Interviewer: A histidine near the end of the target is reached by both helices of a 72-residue minibinder. The target is a DNA mismatch repair protein from Microbacterium, or possibly one domain of it.

The target sequence is: MNALITQPLEITVHHHEIIRGVGAGLWRVTDHRSFVLGNIQALPESLGVRYHAMRFHPPTATFRSVGAFWSPDEALLCLRHSR

The starting binder is: MEEPVTPEDLAGVIEDYSRLMQLLSDTVVELREGPSSPETAEQRKERYLALRRSIEMVAGEIRAAAAELEAQ

In silico complex, binder last:
């Protein structure tokens, strides 16, 4: 069973964020100052993979949905430019 | 803690704006030409709204960055 390899998230836009796989289909996104921005989660559907962006809110230590997208670039851009 | 805005920072935010606008434009084309993806109407609406929110945020970021650079 080869379920242990977290595939790299395919990002083509310029970025300084560190994107690190932390589980199957789950990536943590941190900024250049090592603060967590949030997560991107790939969820397979019948005809494709949707990438869910979740913004981290440090005061409450919770995540808030930003949206679900069909590409990692969309997910990253929307996470980067979220509140 | 305080990092001054650079021209490269502004260029980056402008690049993000352009990419987000292209993504939004692609969503509108899909509406006009019918579905070419597995996306449902509800999923497309959700994605459109998320893209629009990010575009609004980036527009504010561009304005703030430009103002800071002009003040330097």
């Amino acid at each position: 069973m080869n379920a242990l390899i977290t595939q790299p998230l395919e990002i083509t836009v310029h970025h300084h964020e560190i994107i690190r796989g932390v589980g199957a289909g789950l990536w943590r996104v941190t900024d250049h100052r090592s603060f967590v921005l949030g997560n991107i989660q790939a969820l397979p559907e019948s005809l494709g993979v949707r990438y869910h962006a979740m913004r981290f809110h440090p005061p409450t230590a919770t995540f808030r949905s930003v949206g679900a997208f069909w590409s990692p670039d969309e997910a990253l851009l929307c996470l980067r430019h979220s509140r | 803690m305080e990092e001054p805005v650079t021209p490269e920072d502004l260029a980056g935010v402008i690049e993000d704006y352009s990419r987000l606008m292209q993504l939004l434009s692609d969503t509108v084309v899909e509406l006009r030409e019918g579905p070419s993806s597995p996306e449902t109407a509800e999923q497309r609406k959700e994605r459109y709204l998320a893209l629009r929110r990010s575009i609004e945020m980036v527009a504010g970021e561009i304005r703030a960055a430009a103002a800071e650079l002009e003040a330097q």

What surrounds that histidine?

Designer: The target's His81 follows a helix bearing Asp73, Glu74, Leu77, Cys78 and Arg80, with Phe69 and Trp70 farther along the site. Every structure and outcome here is a computational prediction, and none comes from an experiment.

Interviewer: What does glutamine in place of Met57 do, in the binder's second helix?

Designer: It is predicted to be harmless, with no gain, so the starting design remains the running best. Methionine rests against the target's His81 and Arg83, while glutamine keeps only His81. The Arg83 contact seems dispensable in this setting.

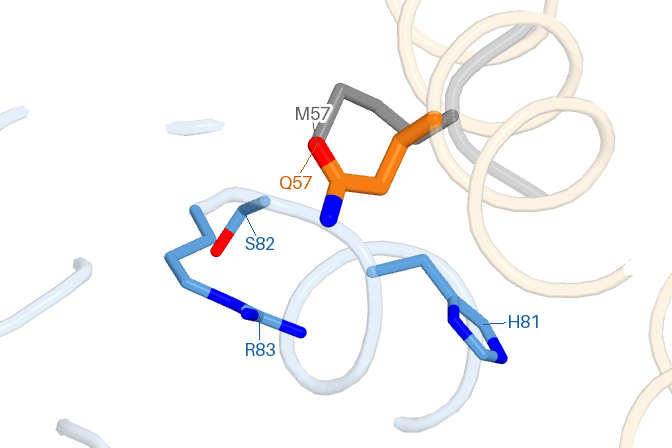
Glutamine (orange) in place of Met57 (gray), with the target's His81, Ser82 and Arg83 in blue. Dashes in these pictures mark polar contacts in a single prediction; a bond that most other predictions lack is treated as absent in the text.

Interviewer: And glycine in place of Pro38 in the binder's loop, with alanine in place of Ser54 in its second helix?

Designer: The pair is predicted to impair binding severely. Pro38 lay against the target's Leu47 and Ser54 against its Cys78, but the variant has no reliable placement. Glycine may loosen the loop, though the two effects cannot be separated.

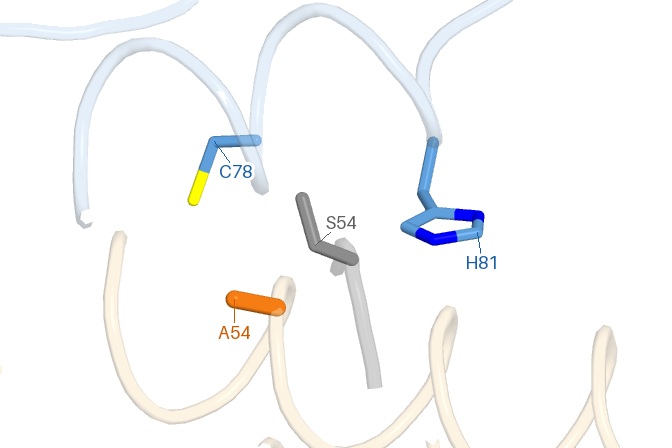
Alanine in place of Ser54, overlaid on the earlier pose beside the target's Cys78 and His81.

Interviewer: What about lysine in place of Asp16 in the first helix, plus histidine in place of Glu61 in the second?

Designer: That is predicted to be very harmful. Asp16 formed a salt bridge with the target's Arg80, and both binder acids hydrogen-bonded to its His81. No dependable complex emerges, perhaps because lysine brings a positive charge up to an arginine.

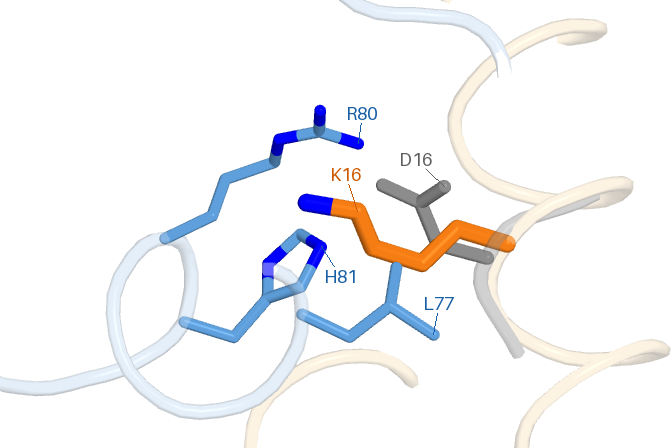
Lysine in place of Asp16, overlaid on the earlier pose beside the target's Leu77, Arg80 and His81.

Interviewer: Suppose the binder has tyrosine in place of Arg19 and proline in place of Ser54.

Designer: This variant is predicted to impair binding greatly. Arg19, on the first helix, paired with the target's Asp73 and touched its Val13 and Leu77. Tyrosine removes the charge, and proline may distort the second helix. Either could explain why the binder's position becomes uncertain.

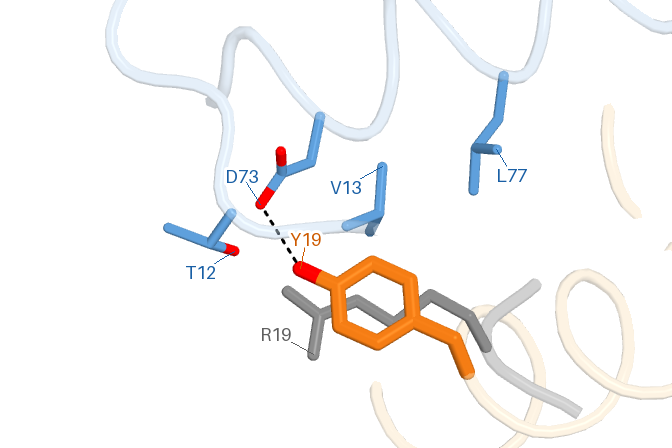
Tyrosine in place of Arg19, near the target's Thr12, Val13, Asp73 and Leu77.

Interviewer: How does methionine in place of Glu39 fare, in the loop?

Designer: It is predicted to be harmful. Methionine still touches the target's Trp70 but loses glutamate's hydrogen bond to it, which suggests that bond matters. The binder's Arg47 also leaves the target's Phe69 and leans on its Glu74. A new salt bridge from binder Glu46 to target Arg50 apparently cannot compensate.

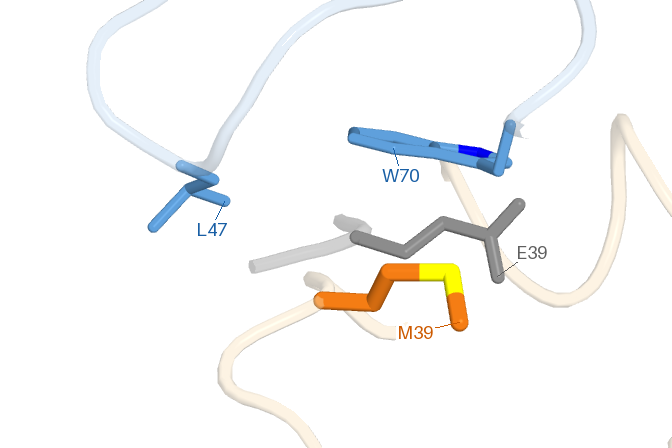
Methionine in place of Glu39, with the target's Leu47 and Trp70.

Interviewer: And aspartate in place of Glu39, together with glutamine in place of Ala50 in the second helix?

Designer: Together they are predicted to be very harmful. The shorter acid trades the target's Trp70 for a salt bridge with its Arg50, and glutamine meets target Val66 where alanine met Phe69. Binder Leu20 gains target His81, but the binder's Gln43, Arg47 and Arg53 all lose contacts, suggesting a poorly seated second helix.

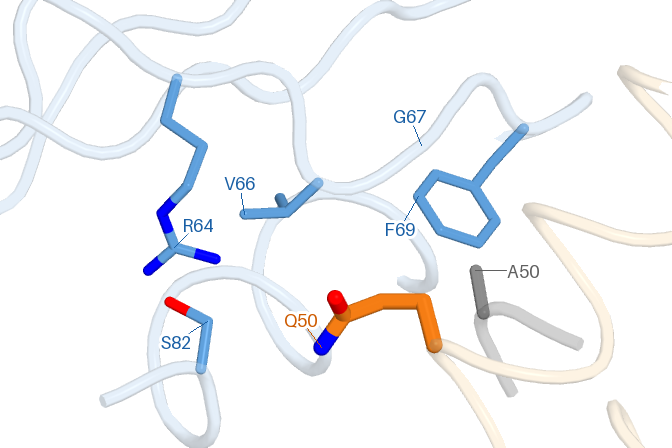
Glutamine in place of Ala50, near the target's Val66, Gly67 and Phe69.

Interviewer: What happens with threonine in place of Val58, in the same helix?

Designer: The change is predicted to be harmless, and it is not carried forward. Threonine has roughly valine's shape and stays against the target's His81, adding a hydrogen bond. That bond may merely repay the cost of taking a hydroxyl out of water.

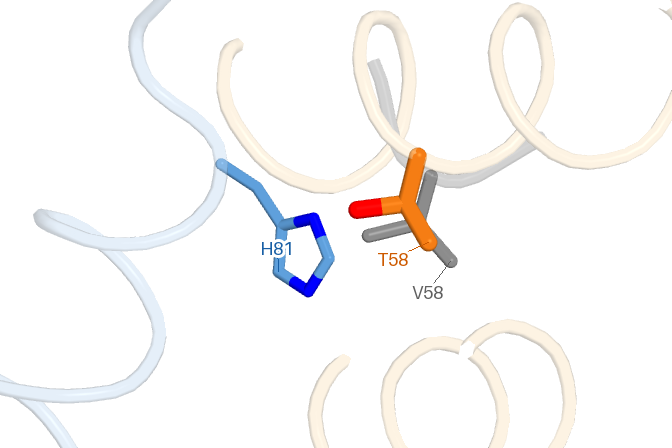
Threonine in place of Val58, beside the target's His81.

Interviewer: What about histidine in place of Leu23 and arginine in place of Leu51, one on each helix?

Designer: They are predicted to impair binding sharply. Leu23 sat against the target's Glu74, while Leu51 only grazed its Glu74 and Cys78. There is no trustworthy pose to inspect, but polar replacements might upset packing between the binder's helices.

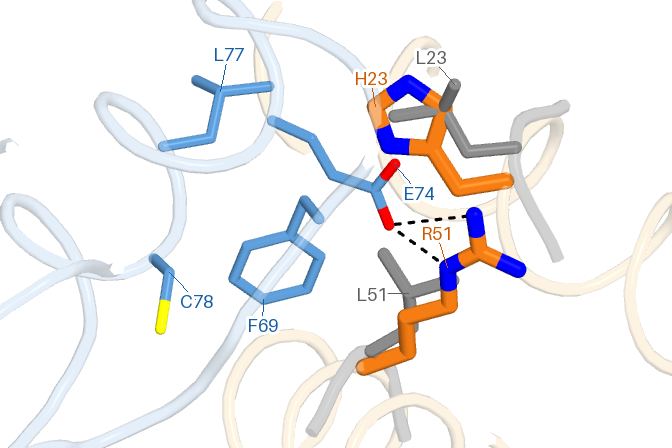
Histidine in place of Leu23 and arginine in place of Leu51, with the target's Phe69, Glu74, Leu77 and Cys78.

Interviewer: And arginine in place of Pro38, in the loop?

Designer: That is predicted to improve binding, and the variant becomes the running best. Arginine keeps proline's contact with the target's Leu47 and also reaches its Trp70. A long side chain ending in a flat, positive group suits an aromatic ring, which may explain the gain.

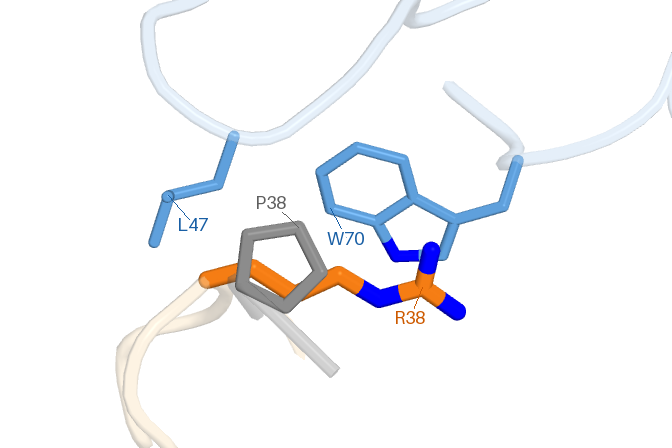
Arginine in place of Pro38, with the target's Leu47 and Trp70.

Interviewer: On that background, what does glutamine in place of Met57 do?

Designer: Here it is predicted to be very harmful. Glutamine keeps the target's His81, touches its Ser82, and exchanges packing against its Arg83 for a backbone hydrogen bond. Farther off, binder Arg47 loses target Trp70 and its salt bridge to target Glu74. Those distant losses may be why a previously tolerated change now costs so much.

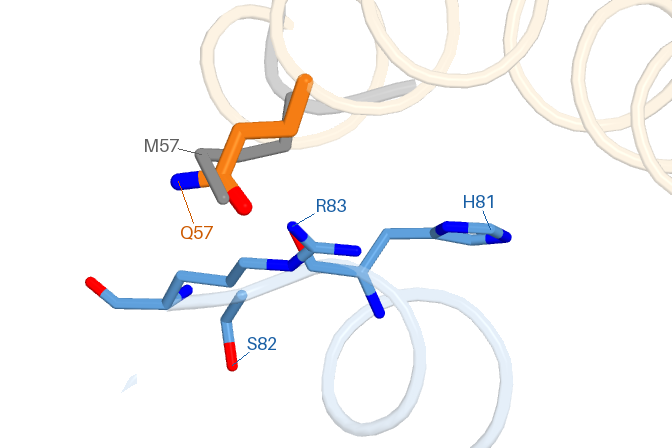
Glutamine in place of Met57, near the target's His81, Ser82 and Arg83.

Interviewer: How about valine in place of Thr27 in the first helix, with alanine in place of Ser54?

Designer: The pair is predicted to be helpful, and both join Arg38 in the running best. Neither residue at binder position 27 touches the target consistently. Alanine stays against the target's Cys78 but gives up serine's hydrogen bond to that backbone, so the contacts don't explain the gain. Better helix formation or internal packing might, but neither change can be credited alone.

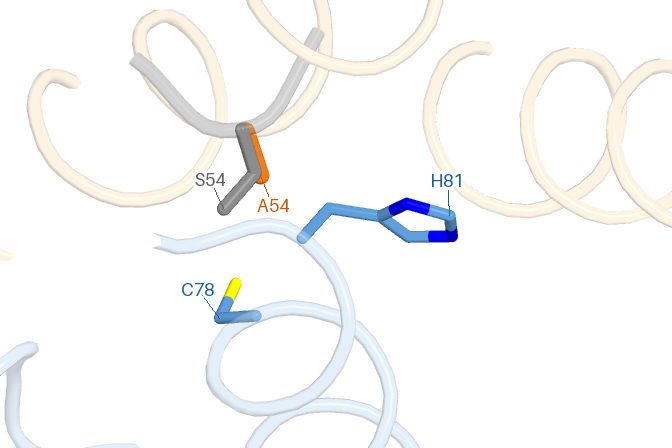
Alanine in place of Ser54, beside the target's Cys78 and His81.

Interviewer: What comes of histidine in place of Arg19?

Designer: It is predicted to be harmless, and the running best keeps arginine. Histidine holds on to the target's Val13 while losing its Leu77 and the salt bridge with its Asp73. That bridge therefore looks unnecessary here.

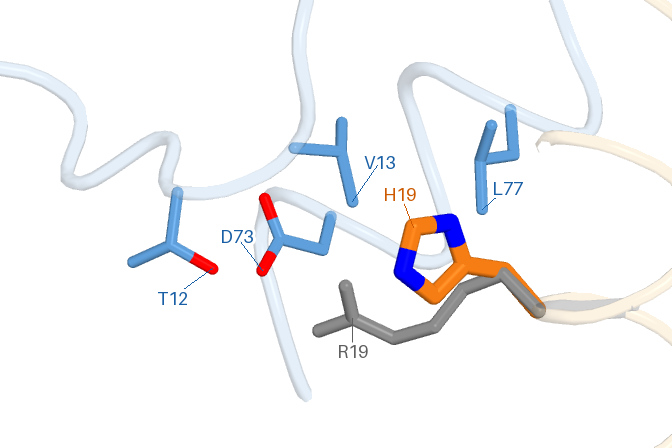
Histidine in place of Arg19, near the target's Thr12, Val13, Asp73 and Leu77.

Interviewer: And lysine in place of Gly12 in the first helix, with proline in place of Arg38?

Designer: This combination is predicted to impair binding greatly. Lysine just brushes the target's His14 and His16, where glycine had no lasting contact. Proline keeps target Leu47 but loses Trp70, while binder Gln43 gains a hydrogen bond to target Glu45. The result fits a useful role for Arg38, although lysine may share the blame.

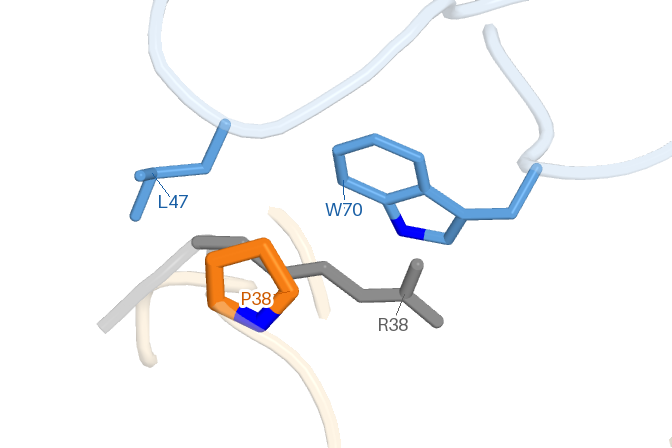
Proline in place of Arg38, with the target's Leu47 and Trp70.

Interviewer: Suppose the first helix has valine in place of Asp16 and arginine in place of Leu23.

Designer: That is predicted to be very harmful. Valine cannot reproduce aspartate's polar bonds to the target's Arg80 and His81. Arginine might seem a good partner for the target's Glu74, which leucine touched, but no convincing bound arrangement appears. Either change could be responsible.

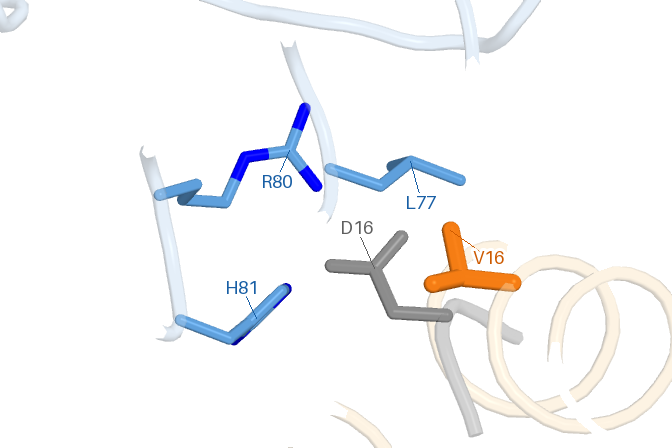
Valine in place of Asp16, near the target's Leu77, Arg80 and His81.

Interviewer: What about serine in place of Glu33, late in that helix?

Designer: It is predicted to be harmless, leaving the running best as it is. Neither side chain engages the target steadily, which probably explains the indifference.

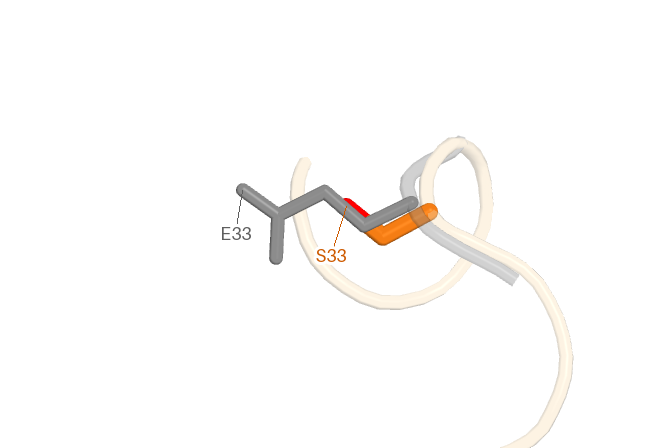
Serine in place of Glu33, with no target residue near enough to draw.

Interviewer: And lysine in place of Ala50 with isoleucine in place of Val58, in the second helix?

Designer: These are predicted to impair binding. Lysine keeps the target's Phe69 and adds its Val66, while isoleucine meets its His81 as valine did. The contacts offer no clear reason, though the larger side chains may crowd the interface.

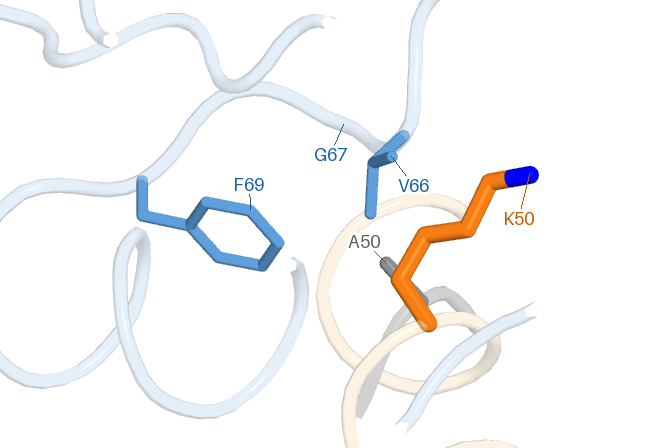
Lysine in place of Ala50, beside the target's Val66, Gly67 and Phe69.

Interviewer: How does the binder fare with alanine in place of Asp16 and asparagine in place of Arg38?

Designer: The variant is predicted to impair binding severely. Its position on the target is unresolved. Alanine cannot make the salt bridge to the target's Arg80, and asparagine may be too short to span its Leu47 and Trp70, so both ends of the interface could suffer.

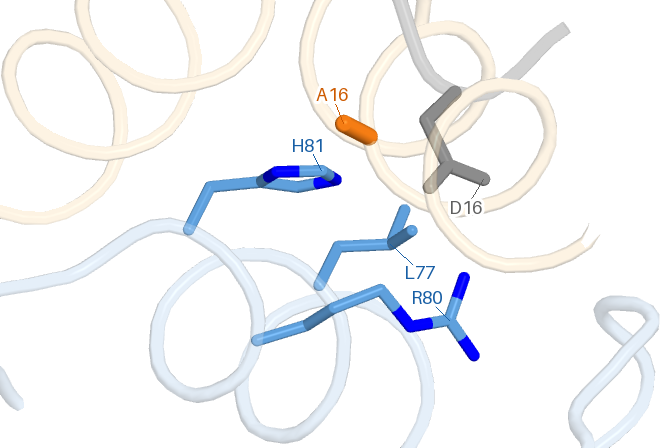
Alanine in place of Asp16, overlaid on the earlier pose beside the target's Leu77, Arg80 and His81.

Interviewer: Which design is best overall?

Designer: The one with valine in place of Thr27, arginine in place of Pro38 and alanine in place of Ser54. Its predicted binding is far better than the starting design's, and its interface is modelled with confidence.

Its sequence is: MEEPVTPEDLAGVIEDYSRLMQLLSDVVVELREGPSSRETAEQRKERYLALRRAIEMVAGEIRAAAAELEAQ

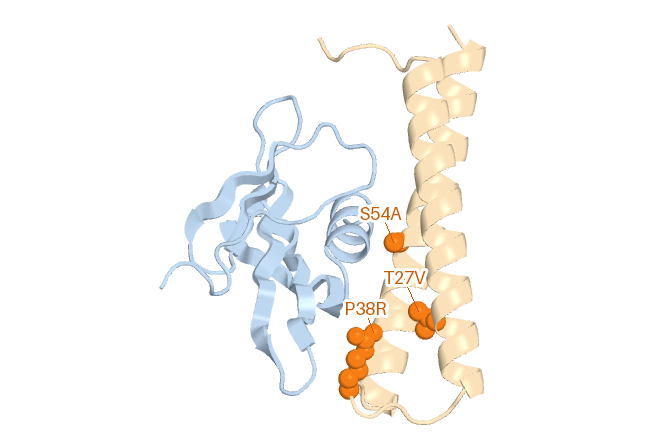
The final complex, with the target pale blue, the binder pale orange, and the binder's Val27, Arg38 and Ala54 as orange spheres.

Interviewer: So what does this target want from a binder?

Designer: The predictions favor a hold on both ends of the site. At one end, the binder's Asp16 pairs with the target's Arg80 and, along with binder Glu61, hydrogen-bonds to target His81. Every variant lacking Asp16 fares much worse, although each carries a second change. At the other end, the target's Trp70 favors arginine at binder position 38 and a hydrogen-bonding glutamate at 39, while binder Arg47 links the target's Phe69, Trp70 and Glu74.

Along the helices, the favored binder has leucines at 20, 23 and 51, small side chains at 50 and 54 against the target's Phe69 and Cys78, and methionine at 57. Histidine at 19, serine at 33 and threonine at 58 each appear tolerable.

The predictions argue against methionine at binder position 39, and against glutamine at 57 once Arg38 is present. On the weaker evidence of paired changes, they also discourage removing the acid at 16, putting polar side chains at 23 and 51, adding bulk at 50, or placing proline within the second helix.